# Nanobody design against a Pelotomaculum helix-turn-helix protein

The nanobody covered a mostly helical surface of a helix-turn-helix domain protein from Pelotomaculum. Helices near both ends of the target's chain and a stretch from its middle presented leucines, isoleucines and valines, interspersed with charged residues. All structures and outcomes here came from predictions of the interface, not from measurements.

Target sequence: MKLFTIDDVSELISRIQADEAISLKLYTVGEVAKILKLNRITVYNYIKMKKLKATKIGRAYRIIETDLLDFVQEDIQKAANKKAYN

Starting nanobody: QVQLQESGGGSVQAGGSLTLSCAASGYTDNIWYMGWFRQAPGKENEGVAAIFVLLGRTTYADSVKGRFTISRDNAKDTVYLRMNSLKPEDTAIYYCASIVYDFDSGDVEYYWGQGTQVTVSS

Backbone model:
């Protein structure tokens, strides 16, 4: 069976980001934690390290949906690139 | 650790419709992405459609936009590819694929099914 390349996967992933409609939907840290299947402390650490873009509105962080998509897609893409060189 | 099973392939006349299914089993909790690729004899692999699982965002190859729809059953680890207005050039083996990603280790894994044949005759 012929294997699909990492470049094929990368192309398809990039199209998800390019095809999405403009979205201003906001998520809380708790909602992001549920979506990513991480604990809240881990999500907060990603925000503090500037890996996940967030804005503080009042007493809480808010994460724009497109920034959440970018975060996940960037991490997967980095892992895919590393796998390709091995 | 993930198994993918395609079904729903077959032969149809041009203009017809088919729906492909892909059921995932095993360690499915870390599936971030499911999609469909196809390969016709003598041609390069082509990404057809994909869904970002938890947010439901989708994308399509330009060649299938408006004709194909990818969807997911949230209660089952199953994605569907509804194919309408089929053309002879849609003839290919269709493979379901998934991306598994672990935030802790940074490991990414790709899984493919065995493929299902779609044949569209004029």
């Amino acid at each position: 069976m012929k294997l699909f390349t990492i470049d094929d996967v990368s192309e398809l992933i990039s199209r998800i980001q390019a095809d999405e409609a403009i979205s201003l939907k906001l998520y809380t840290v708790g909602e992001v934690a549920k979506i990513l299947k991480l604990n809240r402390i881990t999500v907060y650490n990603y925000i503090k390290m500037k890996k996940l873009k967030a804005t503080k509105i009042g007493r809480a962080y808010r994460i724009i949906e497109t920034d959440l998509l970018d975060f996940v897609q960037e991490d997967i893409q980095k892992a895919a690139n590393k796998k390709a060189y091995n | 650790q993930v198994q993918l099973q395609e079904s729903g392939g077959g032969s149809v006349q041009a203009g017809g419709s088919l729906t492909l299914s892909c059921a995932a089993s095993g360690y499915t909790d870390n599936i971030w992405y499911m999609g469909w690729f196809r390969q016709a004899p003598g041609k390069e692999n082509e990404g057809v459609a994909a869904i970002f699982v938890l947010l439901g965002r989708t994308t399509y190859a330009d060649s299938v936009k408006g004709r194909f729809t990818i969807s997911r059953d949230n209660a089952k680890d199953t994605v569907y590819l509804r194919m309408n207005s089929l053309k002879p050039e849609d003839t290919a083996i269709y493979y379901c694929a998934s991306i598994v990603y672990d935030f802790d280790s940074g490991d990414v894994e790709y899984y493919w099914g065995q493929g299902t044949q779609v044949t569209v005759s004029s």

Numbering runs sequentially along each chain and follows no antibody scheme. Each round mutated the parent sequence, meaning the best design so far, and was compared with it.

## CDR3 and CDR2 on the target's helices

Round 1 combined T59→P, Y101→M and F103→M, and ranked far worse. In the parent sequence, T59 had hydrogen-bonded to target D19, Y101 had rested on target D75, I76 and A79, and F103 had lain against target L36, L38, F71 and D75. Proline lacks threonine's hydroxyl and methionine has no flat ring, but the variant could not be placed reliably, so its contacts were unknown.

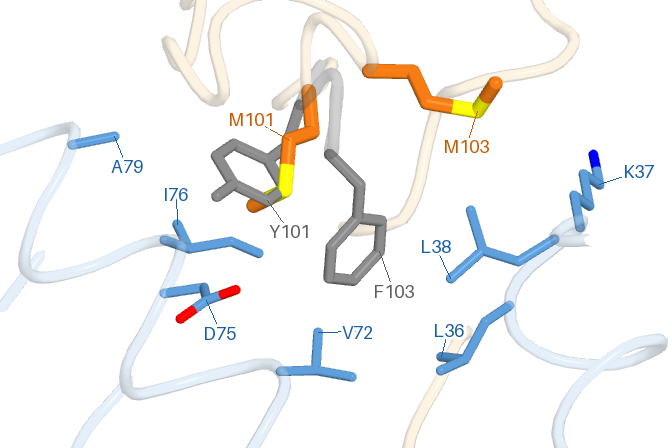
F103→M and Y101→M laid onto the parent's pose near target L36, L38, D75 and I76, with old side chains gray, new ones orange and target residues blue. In every panel, a dashed line is a polar contact in that particular model; some don't hold up in repeat predictions, and the text doesn't count them.

With Y101→N and G106→F, round 2 came out far behind in the prediction and gave no dependable pose. Asparagine probably covered less of target I76 and A79 than tyrosine had, and phenylalanine may have been too bulky where glycine had just grazed target A79.

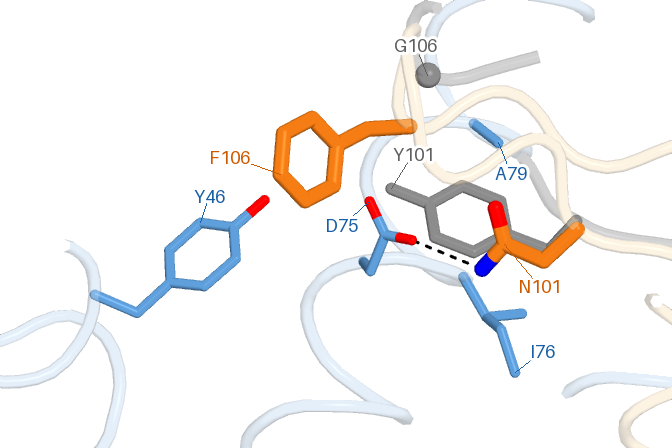
Y101→N and G106→F beside target Y46, D75, I76 and A79.

Y101→W and Y110→R ranked far worse in round 3, with the binder's placement uncertain. Position 101 stayed aromatic but grew, while arginine brought charge to a position that had touched the nonpolar target residues I6 and V9. Either could have been responsible.

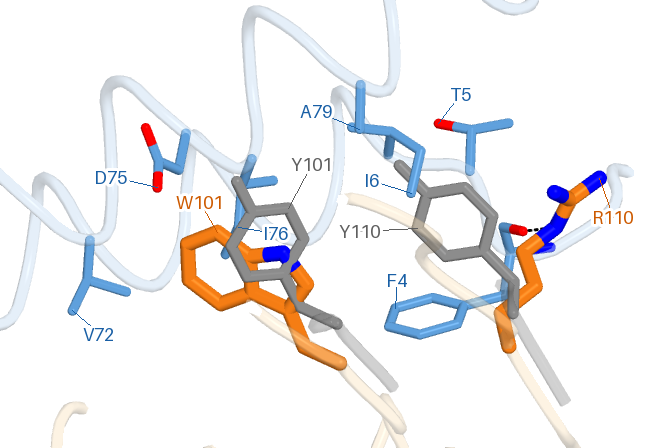
Y110→R and Y101→W with target F4, I6, D75 and I76.

Round 4 paired R57→Q with Y101→I and fell far behind. Neutral glutamine could not keep the salt bridge to target E65, and isoleucine offered no ring to lay along the target helix. Without a trustworthy pose, both explanations remained inferences.

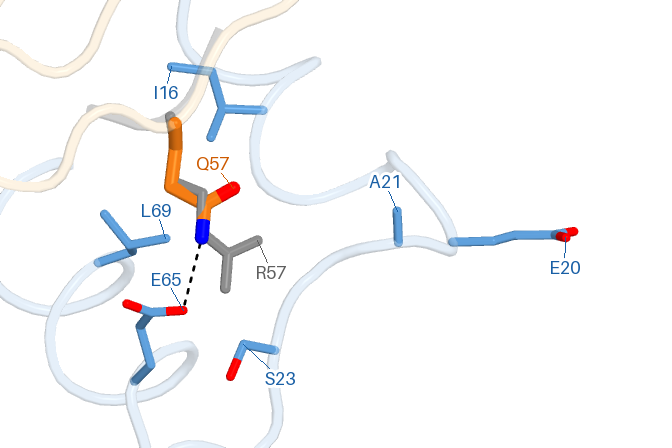
R57→Q near target E20, E65 and L69.

In round 5, F103→S and G106→Y ranked much worse, leaving the binding geometry unresolved. A small, polar serine would be expected to leave the hydrophobic patch of target L36, L38 and F71 poorly covered, although added bulk at position 106 may also have mattered.

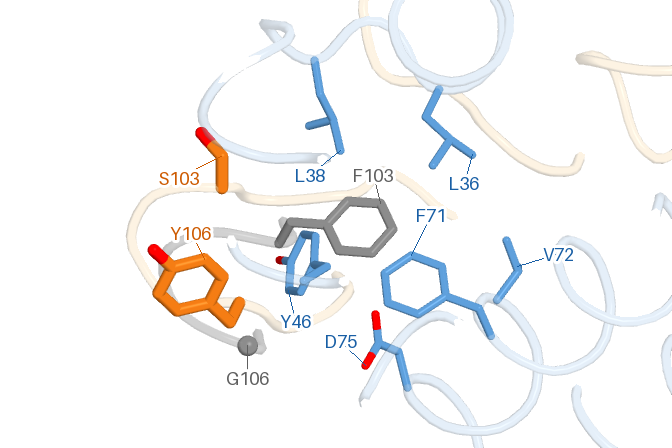
F103→S and G106→Y by target L36, L38, Y46 and F71.

Y33→R, L55→A and F103→Y put round 6 far behind, again with no reliable pose. Y33 had touched target I16, and L55 had met target I35 and L69. The mutations added charge, removed bulk and added a hydroxyl at largely nonpolar contacts, and their effects could not be separated.

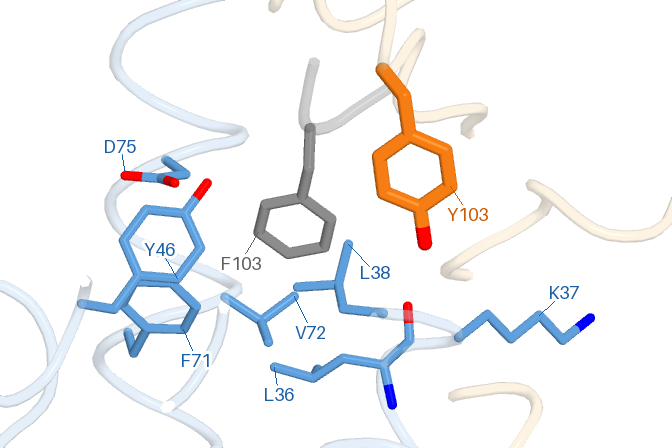
F103→Y laid onto the parent's pose among target L36, L38, F71 and D75.

## Around target I35 to N39 and the neighbouring helices

Round 7 introduced L54→P and D104→Y and came out ahead in the prediction. D104 had made no lasting contact, whereas tyrosine lay against target L38 and hydrogen-bonded to both the backbone and side chain of target N39. Proline only brushed target I35, where leucine had packed. The tyrosine's reach therefore seemed the likelier source of the gain, though it was not tested alone. Both mutations entered the parent sequence.

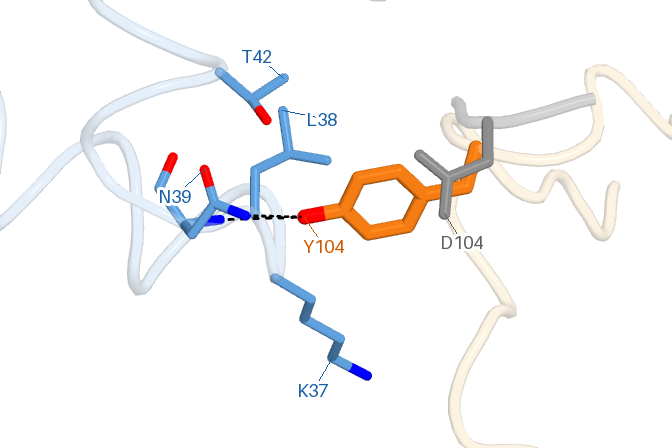
D104→Y next to target K37, L38, N39 and T42.

W32→E with I99→V ranked far worse in round 8, and no convincing complex emerged. W32 had contacted target L36 and I76, probably poor neighbours for a carboxylate. Valine also shortened a side chain that had reached target V9.

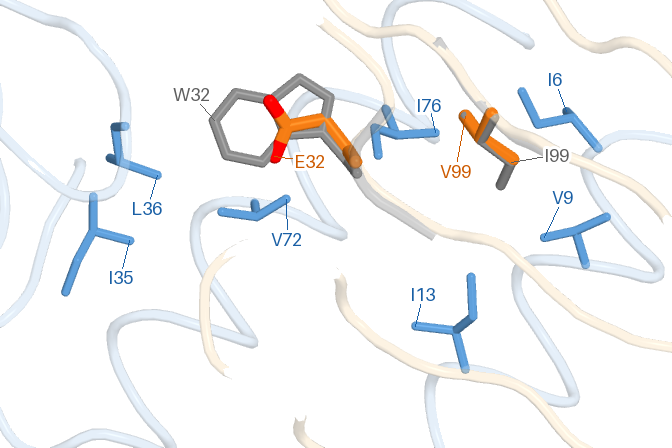
I99→V and W32→E with target V9, I13, L36 and I76.

Round 9, with D29→Y, W32→G and I51→T, came out far behind. Position 29 lost its backbone hydrogen bond to target K37, and glycine gave up the tryptophan's packing, although binder I31 now touched target L36. Position 51 still only skimmed target I16. Farther away, the salt bridge from binder K65 to target D19 disappeared.

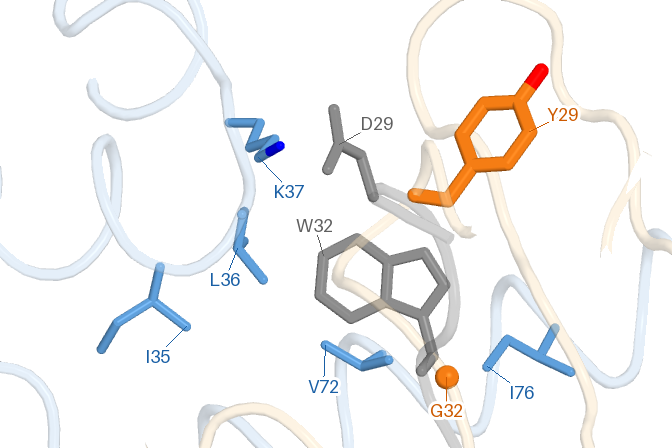
W32→G and D29→Y near target L36, K37 and I76.

W32→F and E109→Y left the ranking essentially unchanged in round 10 and were not kept. Phenylalanine held target L36 but not I76, and tyrosine traded the salt bridge to target K83 for a glancing touch. New contacts elsewhere, including binder F103 on target Y46, may have offset the losses.

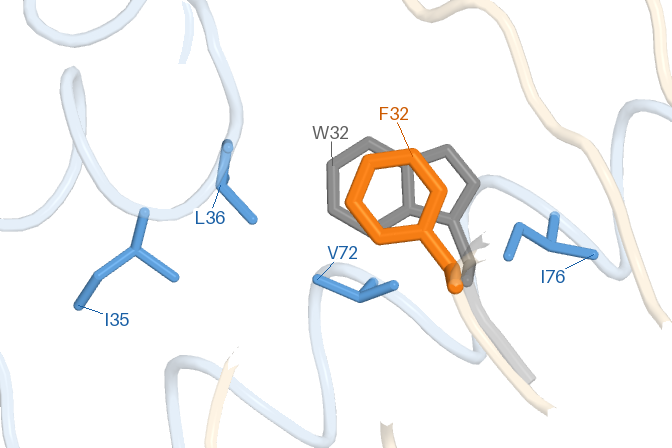
W32→F beside target I35, L36, V72 and I76.

Round 11 tried D29→Y, Y33→R and V108→I, and ranked much worse. Y29 kept the backbone bond to target K37 and added packing there. However, Y33 had nestled against target I13, I16 and I76, while arginine scarcely reached target Q73 and I76. I108 lost valine's hold on target A79, A80 and K83. The binder also shifted and shed CDR2 contacts, suggesting that the disruption spread beyond the mutated sites.

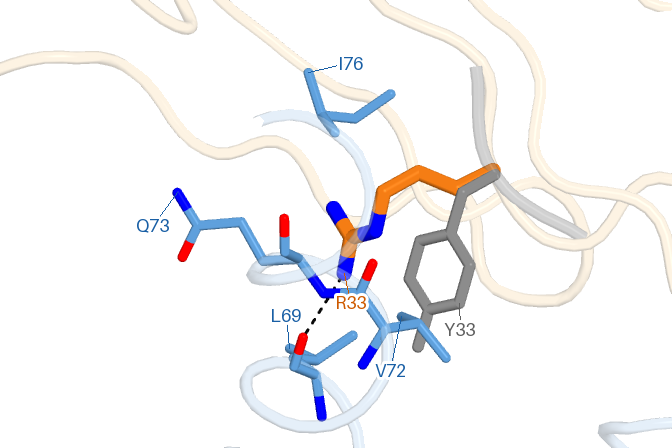
Y33→R, with the old binder laid onto the new pose, near target L69, V72, Q73 and I76.

Y101→N, Y104→R and Y110→T came out far behind in round 12. The three tyrosines had covered separate target patches around I76, L38 and I6. Losing those rings together plausibly removed too much packing, but the pose was too uncertain to show it.

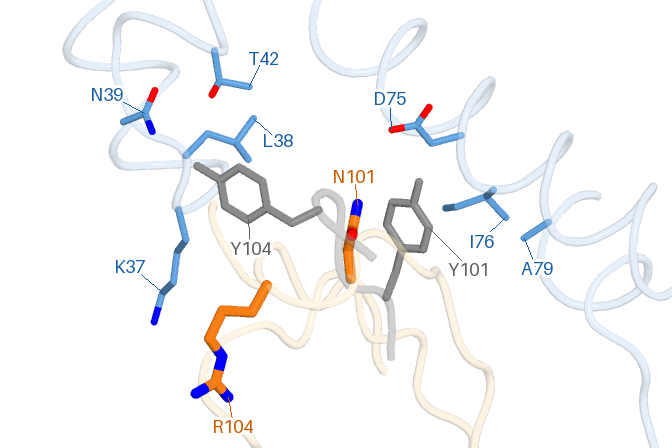
Y101→N and Y104→R with target L38, N39, D75 and I76.

## The target's N-terminal segment and first helix

In round 13, W32→F, V53→I and Y110→W ranked better, and all three were carried forward. Where tyrosine had touched target I6 and V9, tryptophan met target K2 and I6 and hydrogen-bonded to the backbone of target F4. Its broader ring system and NH donor may have suited this end of the chain. F32 kept target L36 and position 53 stayed off the interface, so W110 was the likeliest contributor, though not an isolated one.

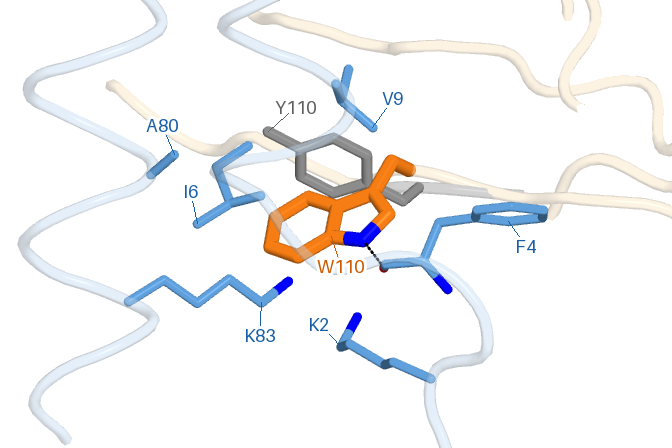
Y110→W among target K2, F4, I6 and V9.

Round 14 brought A50→T and A97→V, which came out ahead and joined the parent sequence. Threonine retained alanine's contact with target L12, added a hydrogen bond to its backbone and reached target I16. Valine met target F4 and L12 from a position previously out of steady contact. Both small enlargements seemed to fill spare room, and framework residues F37, N45 and G47 gained contacts with target D8 or E11.

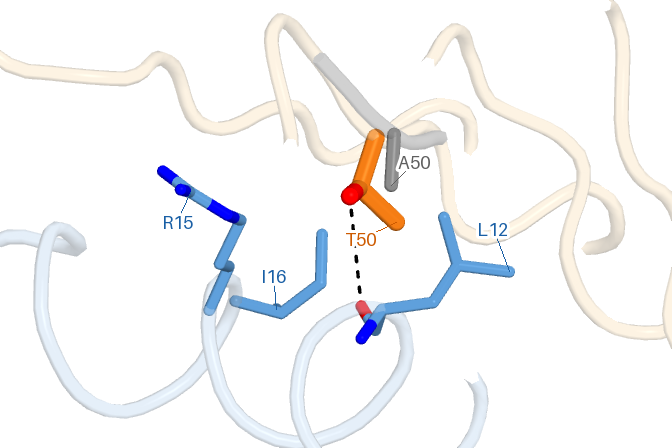
A50→T against target L12, R15 and I16.

T50→M, T59→H and E109→D ranked worse in round 15. Methionine still lay on target L12 and I16 but lacked the backbone hydrogen bond, and histidine lost T59's bonds to target D19 and the backbone of R15. Aspartate preserved the salt bridge to target K83, which pointed to the missing threonine hydroxyls as the more probable cost.

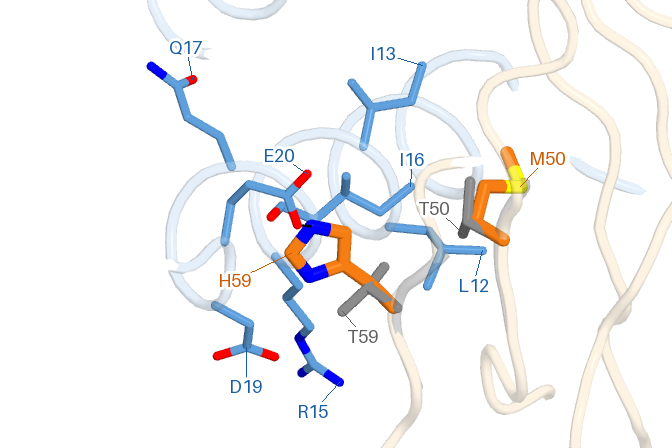
T59→H and T50→M along target L12, R15, I16 and D19.

## The CDR loops across the target's middle and C-terminal region

With D29→W and F52→V, round 16 fell far behind. Tryptophan found no stable contact where aspartate had grazed target K37. Valine kept target I16 and L69 but no longer reached V72, and binder T50 lost its hydrogen bond to the target. The phenyl ring may have helped seat CDR2 between the helices.

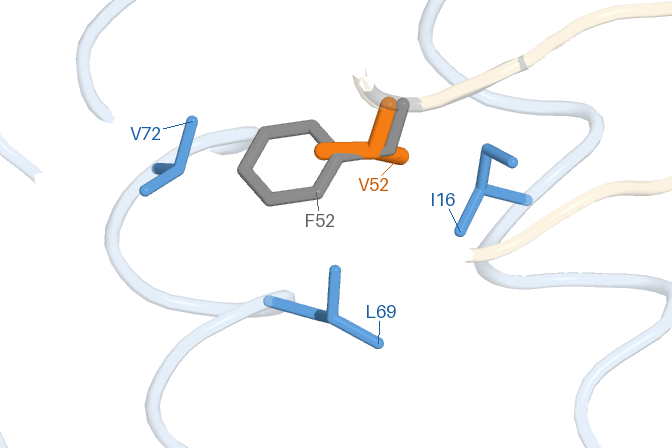
F52→V with target I16, L69 and V72.

Round 17 combined G35→L with Y104→W and came out behind. Leucine gained packing on target L12, but tryptophan kept only target T42, losing L38 and the hydrogen bonds to N39. Those losses could explain the result, as could crowding by leucine, since nearby binder Y33 and F37 also lost contacts.

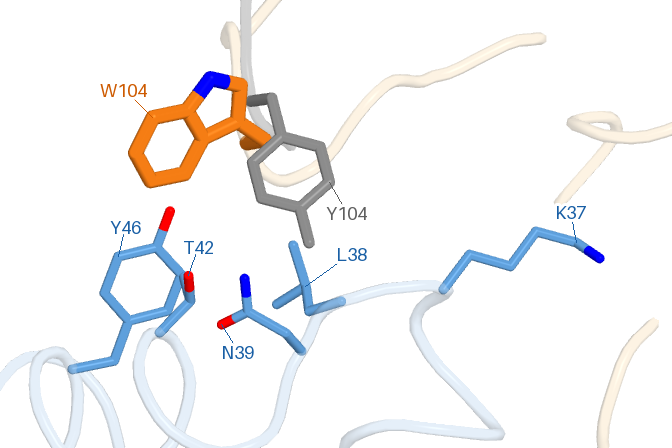
Y104→W near target L38, N39, T42 and Y46.

L55→D and V108→Y ranked far worse in round 18, with no credible placement. L55 had lain against target Y27, I35 and E65, so aspartate probably sacrificed packing and faced a like charge. Tyrosine may have been too large for valine's place by target A79, A80 and K83.

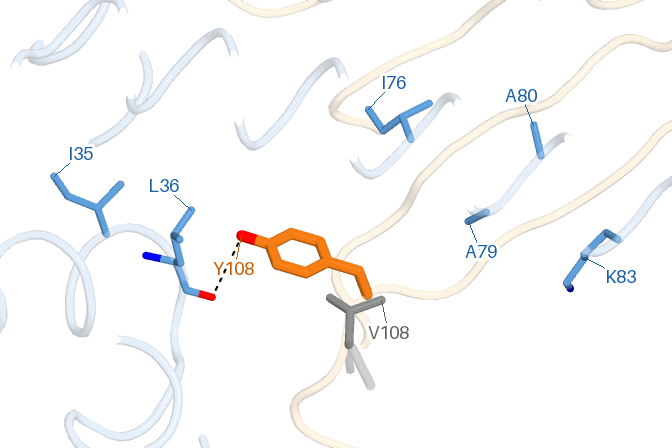
V108→Y beside target I76, A79, A80 and K83.

## The interface as a whole

The best design was the one from round 14, which ranked far better than the start and had a confidently predicted interface. It carried W32→F, A50→T, V53→I, L54→P, A97→V, D104→Y and Y110→W.

Final nanobody: QVQLQESGGGSVQAGGSLTLSCAASGYTDNIFYMGWFRQAPGKENEGVATIFIPLGRTTYADSVKGRFTISRDNAKDTVYLRMNSLKPEDTAIYYCVSIVYDFYSGDVEWYWGQGTQVTVSS

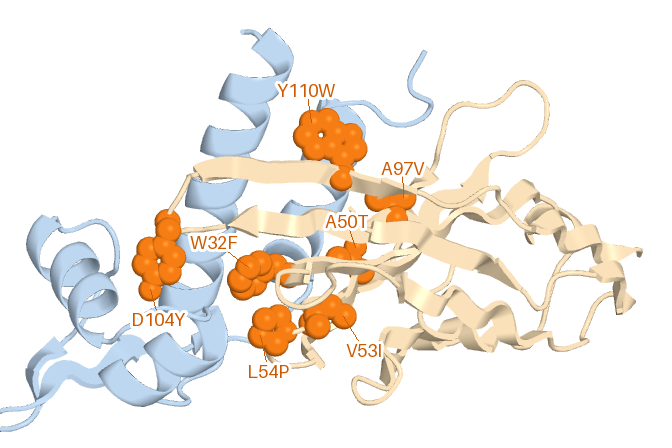
The whole final complex, with the target pale blue, the binder pale orange and side chains that differ from the start as orange spheres.

The predictions favored broad hydrophobic coverage of this target, supported by hydrogen bonds. Binder Y33, F52, Y101 and F103 laid aromatic rings across the helices and the target's L36 and L38 patch, and position 32 accepted phenylalanine or tryptophan. Tyrosine at 104 and tryptophan at 110 combined packing with bonds to the backbone of target loops. Along the target's first helix, the favored designs had compact threonines at 50 and 59 and valine at 97. Binder L55 and V108 supplied aliphatic packing, while R57 paired with target E65.

Because mutations always came in groups, each positional preference remained an inference. The predictions disfavored variants that put charge at binder positions 32, 33, 55 or 110, removed interface rings or threonine hydroxyls, or enlarged G106 or V108. Even variants with another aromatic residue in place of Y101, F103 or Y104 came out behind, suggesting that ring shape and hydrogen-bond geometry mattered alongside hydrophobicity.